Interviewer: How does a binder grip a site where hydrophobic side chains on strands lie among histidines and acidic residues? That is the problem posed by this catechol 2,3-dioxygenase-like lactoylglutathione lyase family enzyme from the Terrabacteria group.

The target sequence: MDWKIELIAVPVTDVDRAKAFYVEQVGFAADHDHQVDEGLRFVQLTPPGSACSIVIGTGITDMVPGTQSSIQMVVPDADAARKHLIDNGVEASEIDDQPWGRFVSFPDPDGNTWTLQQLPDYAAQAAAGADVN

The starting nanobody: EVQLVESGGGVVQPGGSLRLSCAASGFTSAIYAWYWYRQAAGIERELIARISRSAPDRYVDSVKGRFTISRDNSENTMYLQMNSLRAEDTGLYYCAKVDFTPGIGRLEIWGQGTLVTVSS

The two are predicted to dock like this:
């Protein structure tokens, strides 16, 4: 069985501001931007290399703006990702170094939160003896 | 393939009521908008009502308080309740649906229309 998350809604107040943040500051691709009518706008944004996209807009979700949290993305290098965010004016956290990864968090302008994870080297972890009985 | 089929049109006296239905079949998405349009002879097609998943329902001023748009997601069907009908409501009524998907983007589908005649 092959199931994939296709689209996640991110609730925002100002769609143009949020689009600029995700595209220009974070680096997502804007796949679609459709103003269907006065109260309905659909904007699809895709992280680099991801098959899953987010949607922001008006009239597309009942969620209160800023309440989407804990969306987690894998990145190849947490230090490089953090530097990229800081250099582009994003309030990124310090690196949180854990056995299951290195983590950086940041908010969007509405308070929706993201967590970036650099995966550990699982081959090196397995070789170091993961059997703890 | 996606199809929209309108029904419920007919002949009614002024002051009367009709209920139109628009049944959708085939591919649909969770993010969408459904519309009713009408077209009288010699006039451009007019948007009269919109319903979507989350946005407030919208109506053109000439039908506010008389027409009500609604949907039944379990039957994938949209309705238009038309009350206090007037001669100027006569025309061909179309439904349209706009779906959004990551792979397709914006998909706009139209029905063939159902005729409403309000006898004057």
């Amino acid at each position: 069985m092959d199931w994939k998350i296709e689209l996640i809604a991110v609730p925002v107040t100002d769609v143009d501001r949020a689009k600029a943040f995700y595209v220009e500051q974070v680096g997502f691709a804007a796949d679609h931007d459709h103003q269907v009518d006065e109260g309905l706008r659909f904007v699809q944004l895709t992280p680099p290399g991801s098959a899953c996209s987010i949607v922001i807009g008006t009239g597309i979700t009942d969620m209160v703006p800023g309440t989407q949290s804990s969306i987690q993305m894998v990145v190849p290098d947490a230090d490089a990702a953090r530097k990229h965010l800081i250099d582009n004016g994003v309030e990124a956290s310090e690196i949180d170094d854990q056995p299951w990864g290195r983590f950086v968090s940041f908010p969007d302008p509405d308070g929706n939160t993201w967590t970036l994870q650099q995966l550990p080297d699982y081959a090196a972890q397995a070789a170091a003896g993961a059997d703890v009985n | 393939e996606v199809q929209l089929v309108e029904s419920g049109g007919g002949v009614v006296q002024p002051g009367g009521s009709l209920r139109l239905s628009c049944a959708a079949s085939g591919f649909t998405s969770a993010i969408y908008a459904w519309y009713w349009y009408r077209q009288a002879a010699g006039i451009e097609r007019e948007l009269i009502a919109r319903i979507s998943r989350s946005a407030p329902d919208r109506y053109v001023d000439s039908v506010k308080g008389r027409f009500t748009i609604s949907r039944d997601n379990s039957e994938n069907t949209m309705y238009l309740q038309m009350n206090s009908l007037r001669a100027e409501d006569t025309g061909l009524y179309y439904c349209a649906k706009v779906d959004f998907t990551p792979g397709i983007g914006r998909l706009e589908i139209w029905g063939q229309g159902t005729l409403v005649t309000v006898s004057s």

Designer: Every structure and binding effect here is computed rather than measured. Numbering runs sequentially along each chain, with no antibody scheme. At the start, binder I31 and F100 lie against target F42 and nearby hydrophobic residues, while binder Y35 and R50 engage the carboxylate of target D37.

Interviewer: How does R58I, in CDR2, stack up against the starting design on binding?

Designer: Ahead of it in the prediction, so it becomes the running best. The arginine forms a salt bridge with target E38, whereas isoleucine only grazes target D37. The contacts do not explain why giving up that charge pair helps.

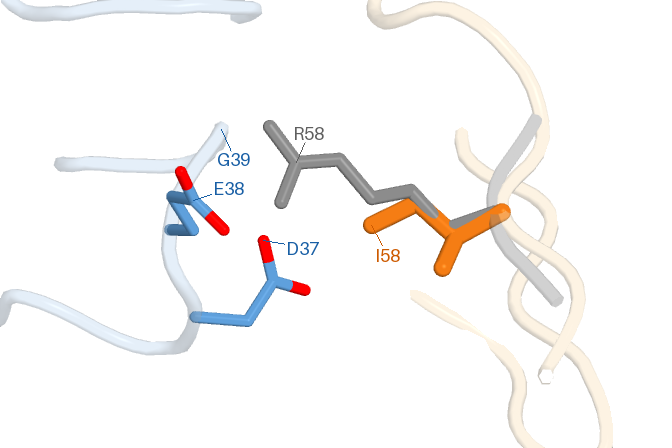
R58I near target D37, E38 and G39, with the old side chain gray, the new one orange and target residues blue. In every panel, a dashed line is a polar contact in that particular model; a bond that most other predictions lack is treated as absent in the text.

Interviewer: Is the variant with V98L and F100W, both in CDR3, a weaker or stronger partner?

Designer: Far weaker, as modelled, and both edits are dropped. Binder V98 rests on target V36, and F100 sits among target H34, V36, L40 and F42. With both enlarged, the nanobody cannot be placed reliably. Crowding is plausible, but this variant cannot say which edit is responsible.

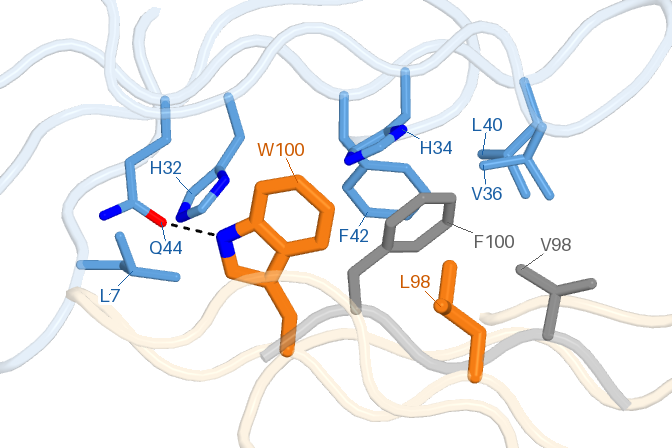
V98L and F100W, with target residues including H34, V36, L40 and F42.

Interviewer: Does I31V, in CDR1, tend to improve or spoil binding?

Designer: It is predicted to do neither, so I31 stays. Valine, one carbon smaller, keeps target F42 and I60 but no longer reaches target V55, which suggests that contact is dispensable.

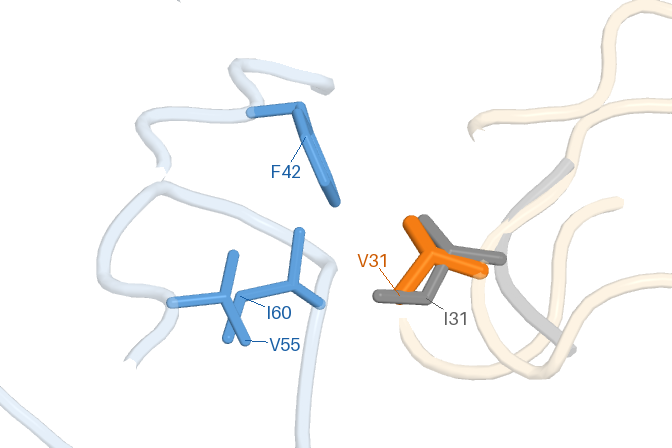
I31V with target F42, V55 and I60.

Interviewer: How does V98L paired with G103S, also in CDR3, compare with the running best?

Designer: Roughly level in predicted binding, and neither is kept. Leucine meets target V36 as valine does, while serine loses glycine's faint contact with target H32. Since V98L is tolerated here, tryptophan is the likelier cause of the earlier collapse, though it has not been isolated.

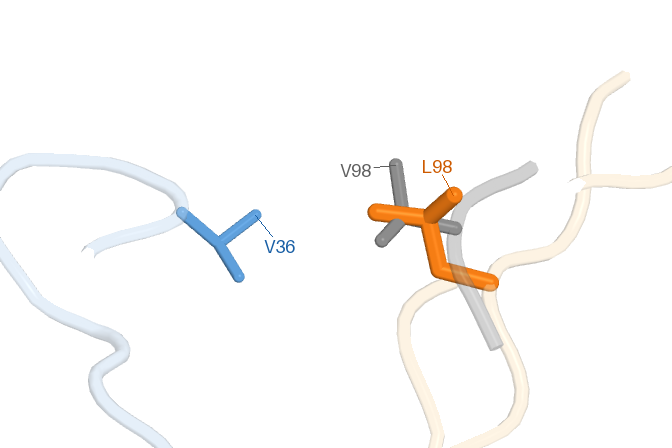
V98L with target V36.

Interviewer: Does G103R make a weaker or stronger partner?

Designer: Stronger, the prediction says, and it is carried forward. Where glycine only skims target H32, arginine reaches a salt bridge with E6 on a target loop. The charge pair may contribute, though replacing a flexible glycine can also alter the binder's loop.

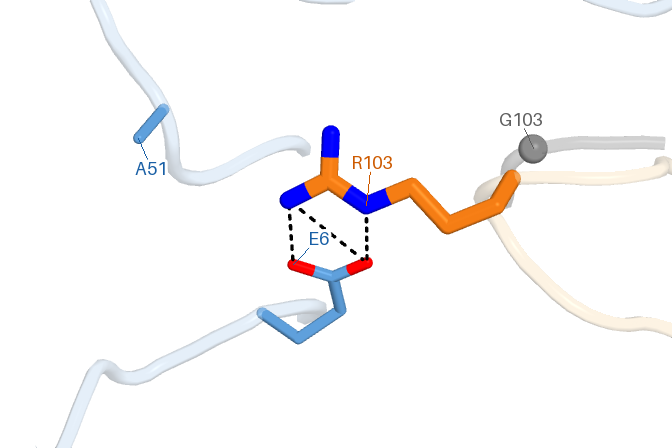
G103R with target E6 and A51.

Interviewer: Does Y35D, in CDR1, improve or spoil binding?

Designer: It is predicted to spoil it badly, so Y35 stays. Tyrosine lies against target V36 and hydrogen-bonds to target D37; aspartate holds neither. Binder V98 also loses target V36, and new contacts from binder S54 to the target T61 backbone and binder F100 to target L40 do not compensate. A negative charge near target D37 probably adds repulsion to the lost packing.

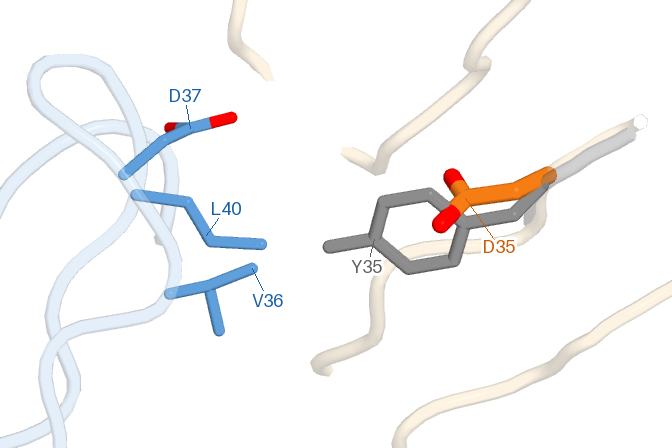
Y35D with target V36, D37 and L40.

Interviewer: Where does Y35N stand against the running best?

Designer: Behind it in predicted binding, though less severely, and it is dropped. Asparagine also makes no lasting contact, although binder R50 and F100 pick up target L40. Together, the two replacements suggest that tyrosine's ring and reach matter, and that an acid carries an extra penalty.

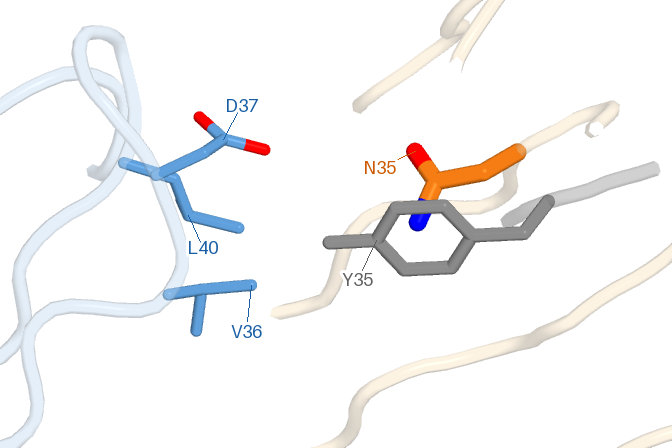
Y35N with target V36, D37 and L40.

Interviewer: Is the Y32L variant, in CDR1, weaker or stronger?

Designer: Weaker, as computed, so Y32 remains. Tyrosine only brushes target L40, and leucine has no stable contact. So small a change hardly explains the loss; the ring may help support the binder's own loops.

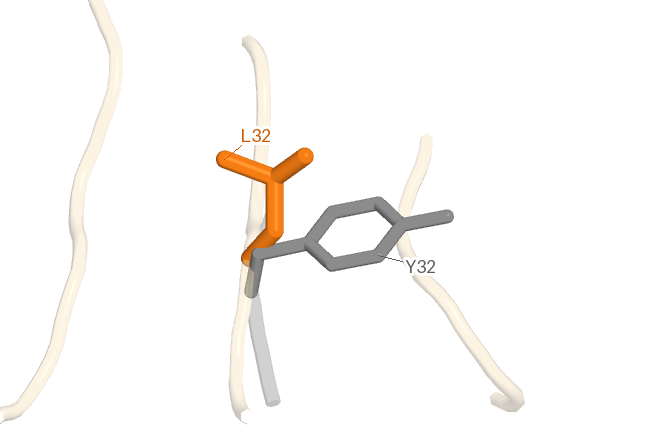
Y32L, with no target residue close enough to be drawn.

Interviewer: Do T101L and R106Y together, in CDR3, improve or spoil binding?

Designer: Neither, by prediction, and both are left behind. Position 101 stays at the fringe of target H32, and tyrosine lies against target H34 as arginine does. Binder F100 gains target L7, and the binder G105 backbone hydrogen-bonds to target H32, without evident benefit.

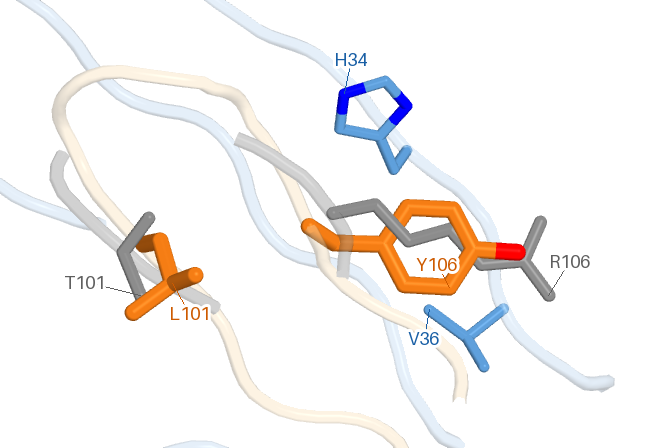
T101L and R106Y with target H34 and V36.

Interviewer: How does P102Y, in the same loop, stack up?

Designer: About level in modelled binding, so P102 stays. Both residues pack against target E6 and L7 and make backbone hydrogen bonds to target H32 and Q44. Tyrosine adds packing on target Q44 and S53 and a hydrogen bond to the target A51 backbone, while binder F100 gains target L40. The shared contacts may be the ones that matter.

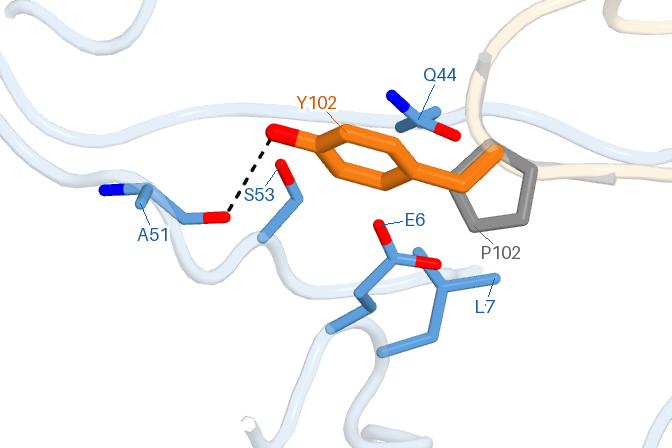
P102Y with target E6, L7, Q44, A51 and S53.

Interviewer: Does A33Y, in CDR1, give a weaker or stronger partner?

Designer: A much weaker one in the prediction, and it is discarded. Alanine just reaches target L40, while with tyrosine no dependable bound arrangement emerges. There is probably no room for a ring, so a light contact need not mean free space.

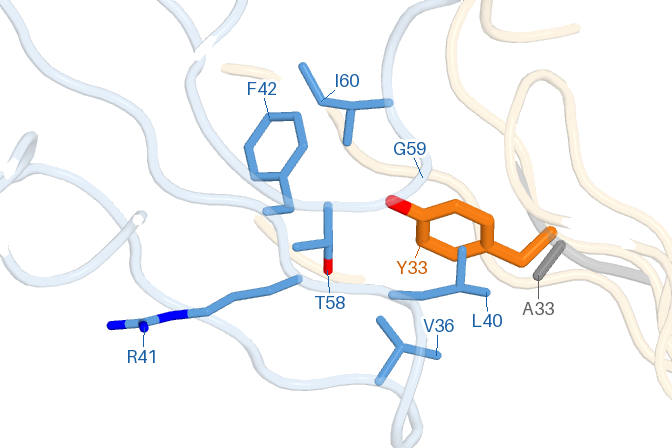
A33Y with target residues including V36, L40, F42 and I60.

Interviewer: Does F100L, in CDR3, tend to improve or spoil binding?

Designer: It improves predicted binding and joins the running best. In this background phenylalanine contacts target V36 and F42; leucine keeps both and adds target H34 and L40. Phenylalanine reaches those in some other backgrounds, so the advantage may be a better fit of the smaller, branched side chain against the strands. That would also suit the poor showing of the tryptophan variant.

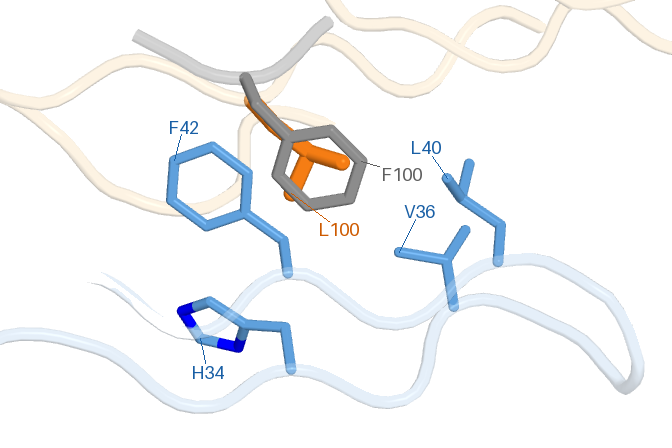
F100L with target H34, V36, L40 and F42.

Interviewer: How does I58R, restoring the CDR2 arginine, compare with the running best?

Designer: Roughly level, as predicted, so I58 stays. Arginine swaps a glancing contact with target D37 for packing and a salt bridge with target E38. Binder R50 gains packing on target D37, binder R53 hydrogen-bonds to the target I60 backbone, and binder S54 shifts from target T61 to G59. Isoleucine's earlier edge seems to depend on background, and the bridge brings no net gain in either comparison.

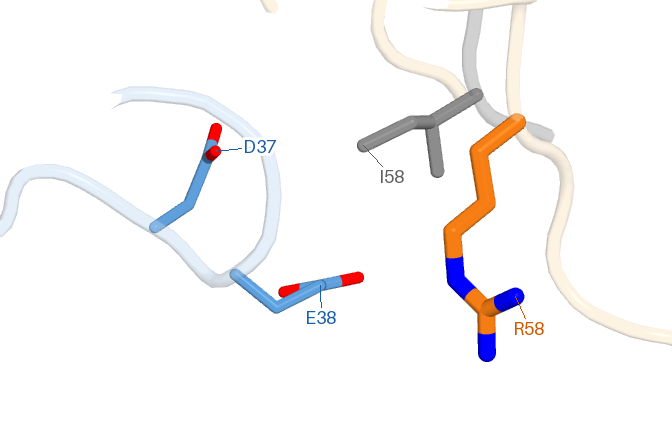
I58R with target D37 and E38.

Interviewer: Is the I104P variant, in CDR3, weaker or stronger?

Designer: Apparently neither, as modelled, and it is not kept. Both residues only graze target H32, and a new hydrogen bond from binder S54 to target D62 makes no clear difference.

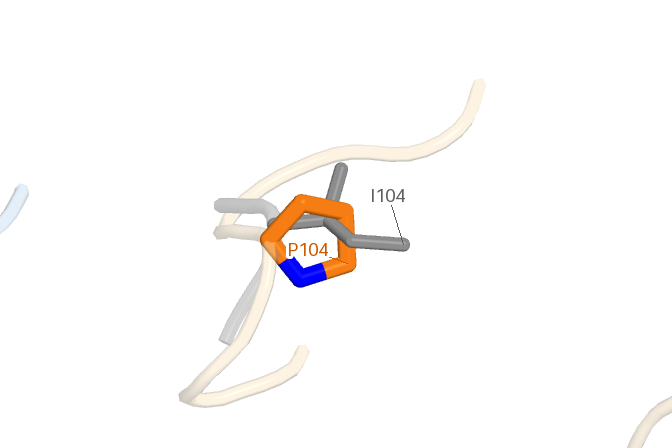
I104P, with no target residue near enough to be drawn.

Interviewer: Do S52A and R53S together, in CDR2, improve or spoil binding?

Designer: They are predicted to improve it, and both are kept. Position 52 has no persistent target contact either way. At 53, arginine has none and serine lightly touches target G59, while binder S54 gains packing on target I60. Smaller side chains may let CDR2 settle against this target loop, but neither edit can take the credit alone.

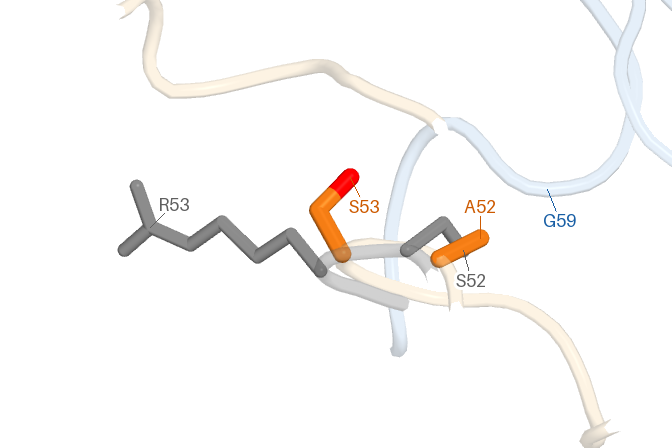
S52A and R53S with target G59.

Interviewer: How does R103S, in CDR3, stack up against the running best?

Designer: Roughly level in predicted binding, so R103 stays. Serine loses the salt bridge with target E6 and makes no steady contact in its place. The bridge therefore looks dispensable here, and may not be why arginine outranks glycine.

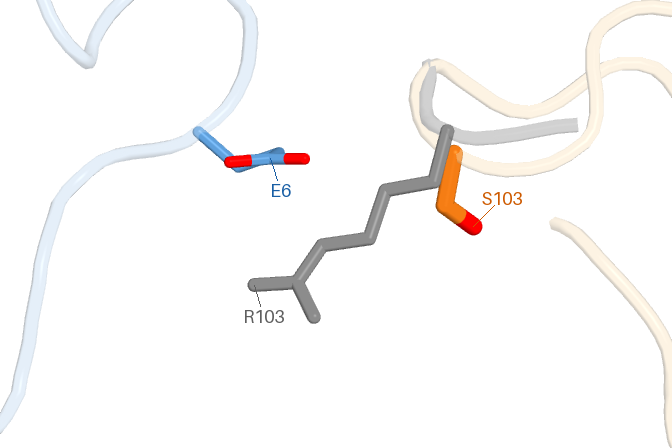
R103S with target E6.

Interviewer: Which design ranks best overall?

Designer: The one carrying S52A, R53S, R58I, F100L and G103R. Its predicted binding is far better than the start's, and its interface is modelled with confidence.

Its sequence: EVQLVESGGGVVQPGGSLRLSCAASGFTSAIYAWYWYRQAAGIERELIARIASSAPDIYVDSVKGRFTISRDNSENTMYLQMNSLRAEDTGLYYCAKVDLTPRIGRLEIWGQGTLVTVSS

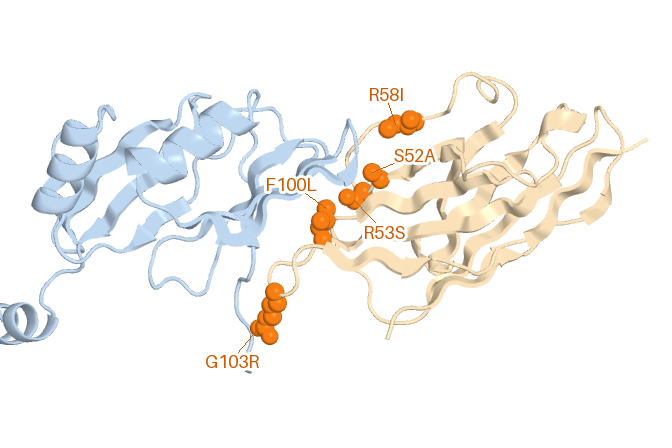
The whole final complex, with the target pale blue, the binder pale orange and side chains that differ from the start as orange spheres.

Interviewer: What does this target want from a binder?

Designer: The predictions favor medium-sized hydrophobic side chains over the strands: binder L100 against target H34, V36, L40 and F42, flanked by valine or leucine at binder 98 and isoleucine or valine at 31. They favor binder Y35 hydrogen-bonding to target D37, beside a salt bridge from binder R50, which no variant tests. They also favor keeping binder Y32, and the small alanine and serine pair at 52 and 53.

Binder 102 holds its backbone bond to target H32 as either proline or tyrosine, and 103 accepts arginine or serine. Salt bridges to target E6 and E38 appear optional, and extra contacts alone promise nothing. What the predictions disfavor is a bulky ring at binder 33, probably tryptophan at 100, and a short polar side chain at 35, above all an acidic one.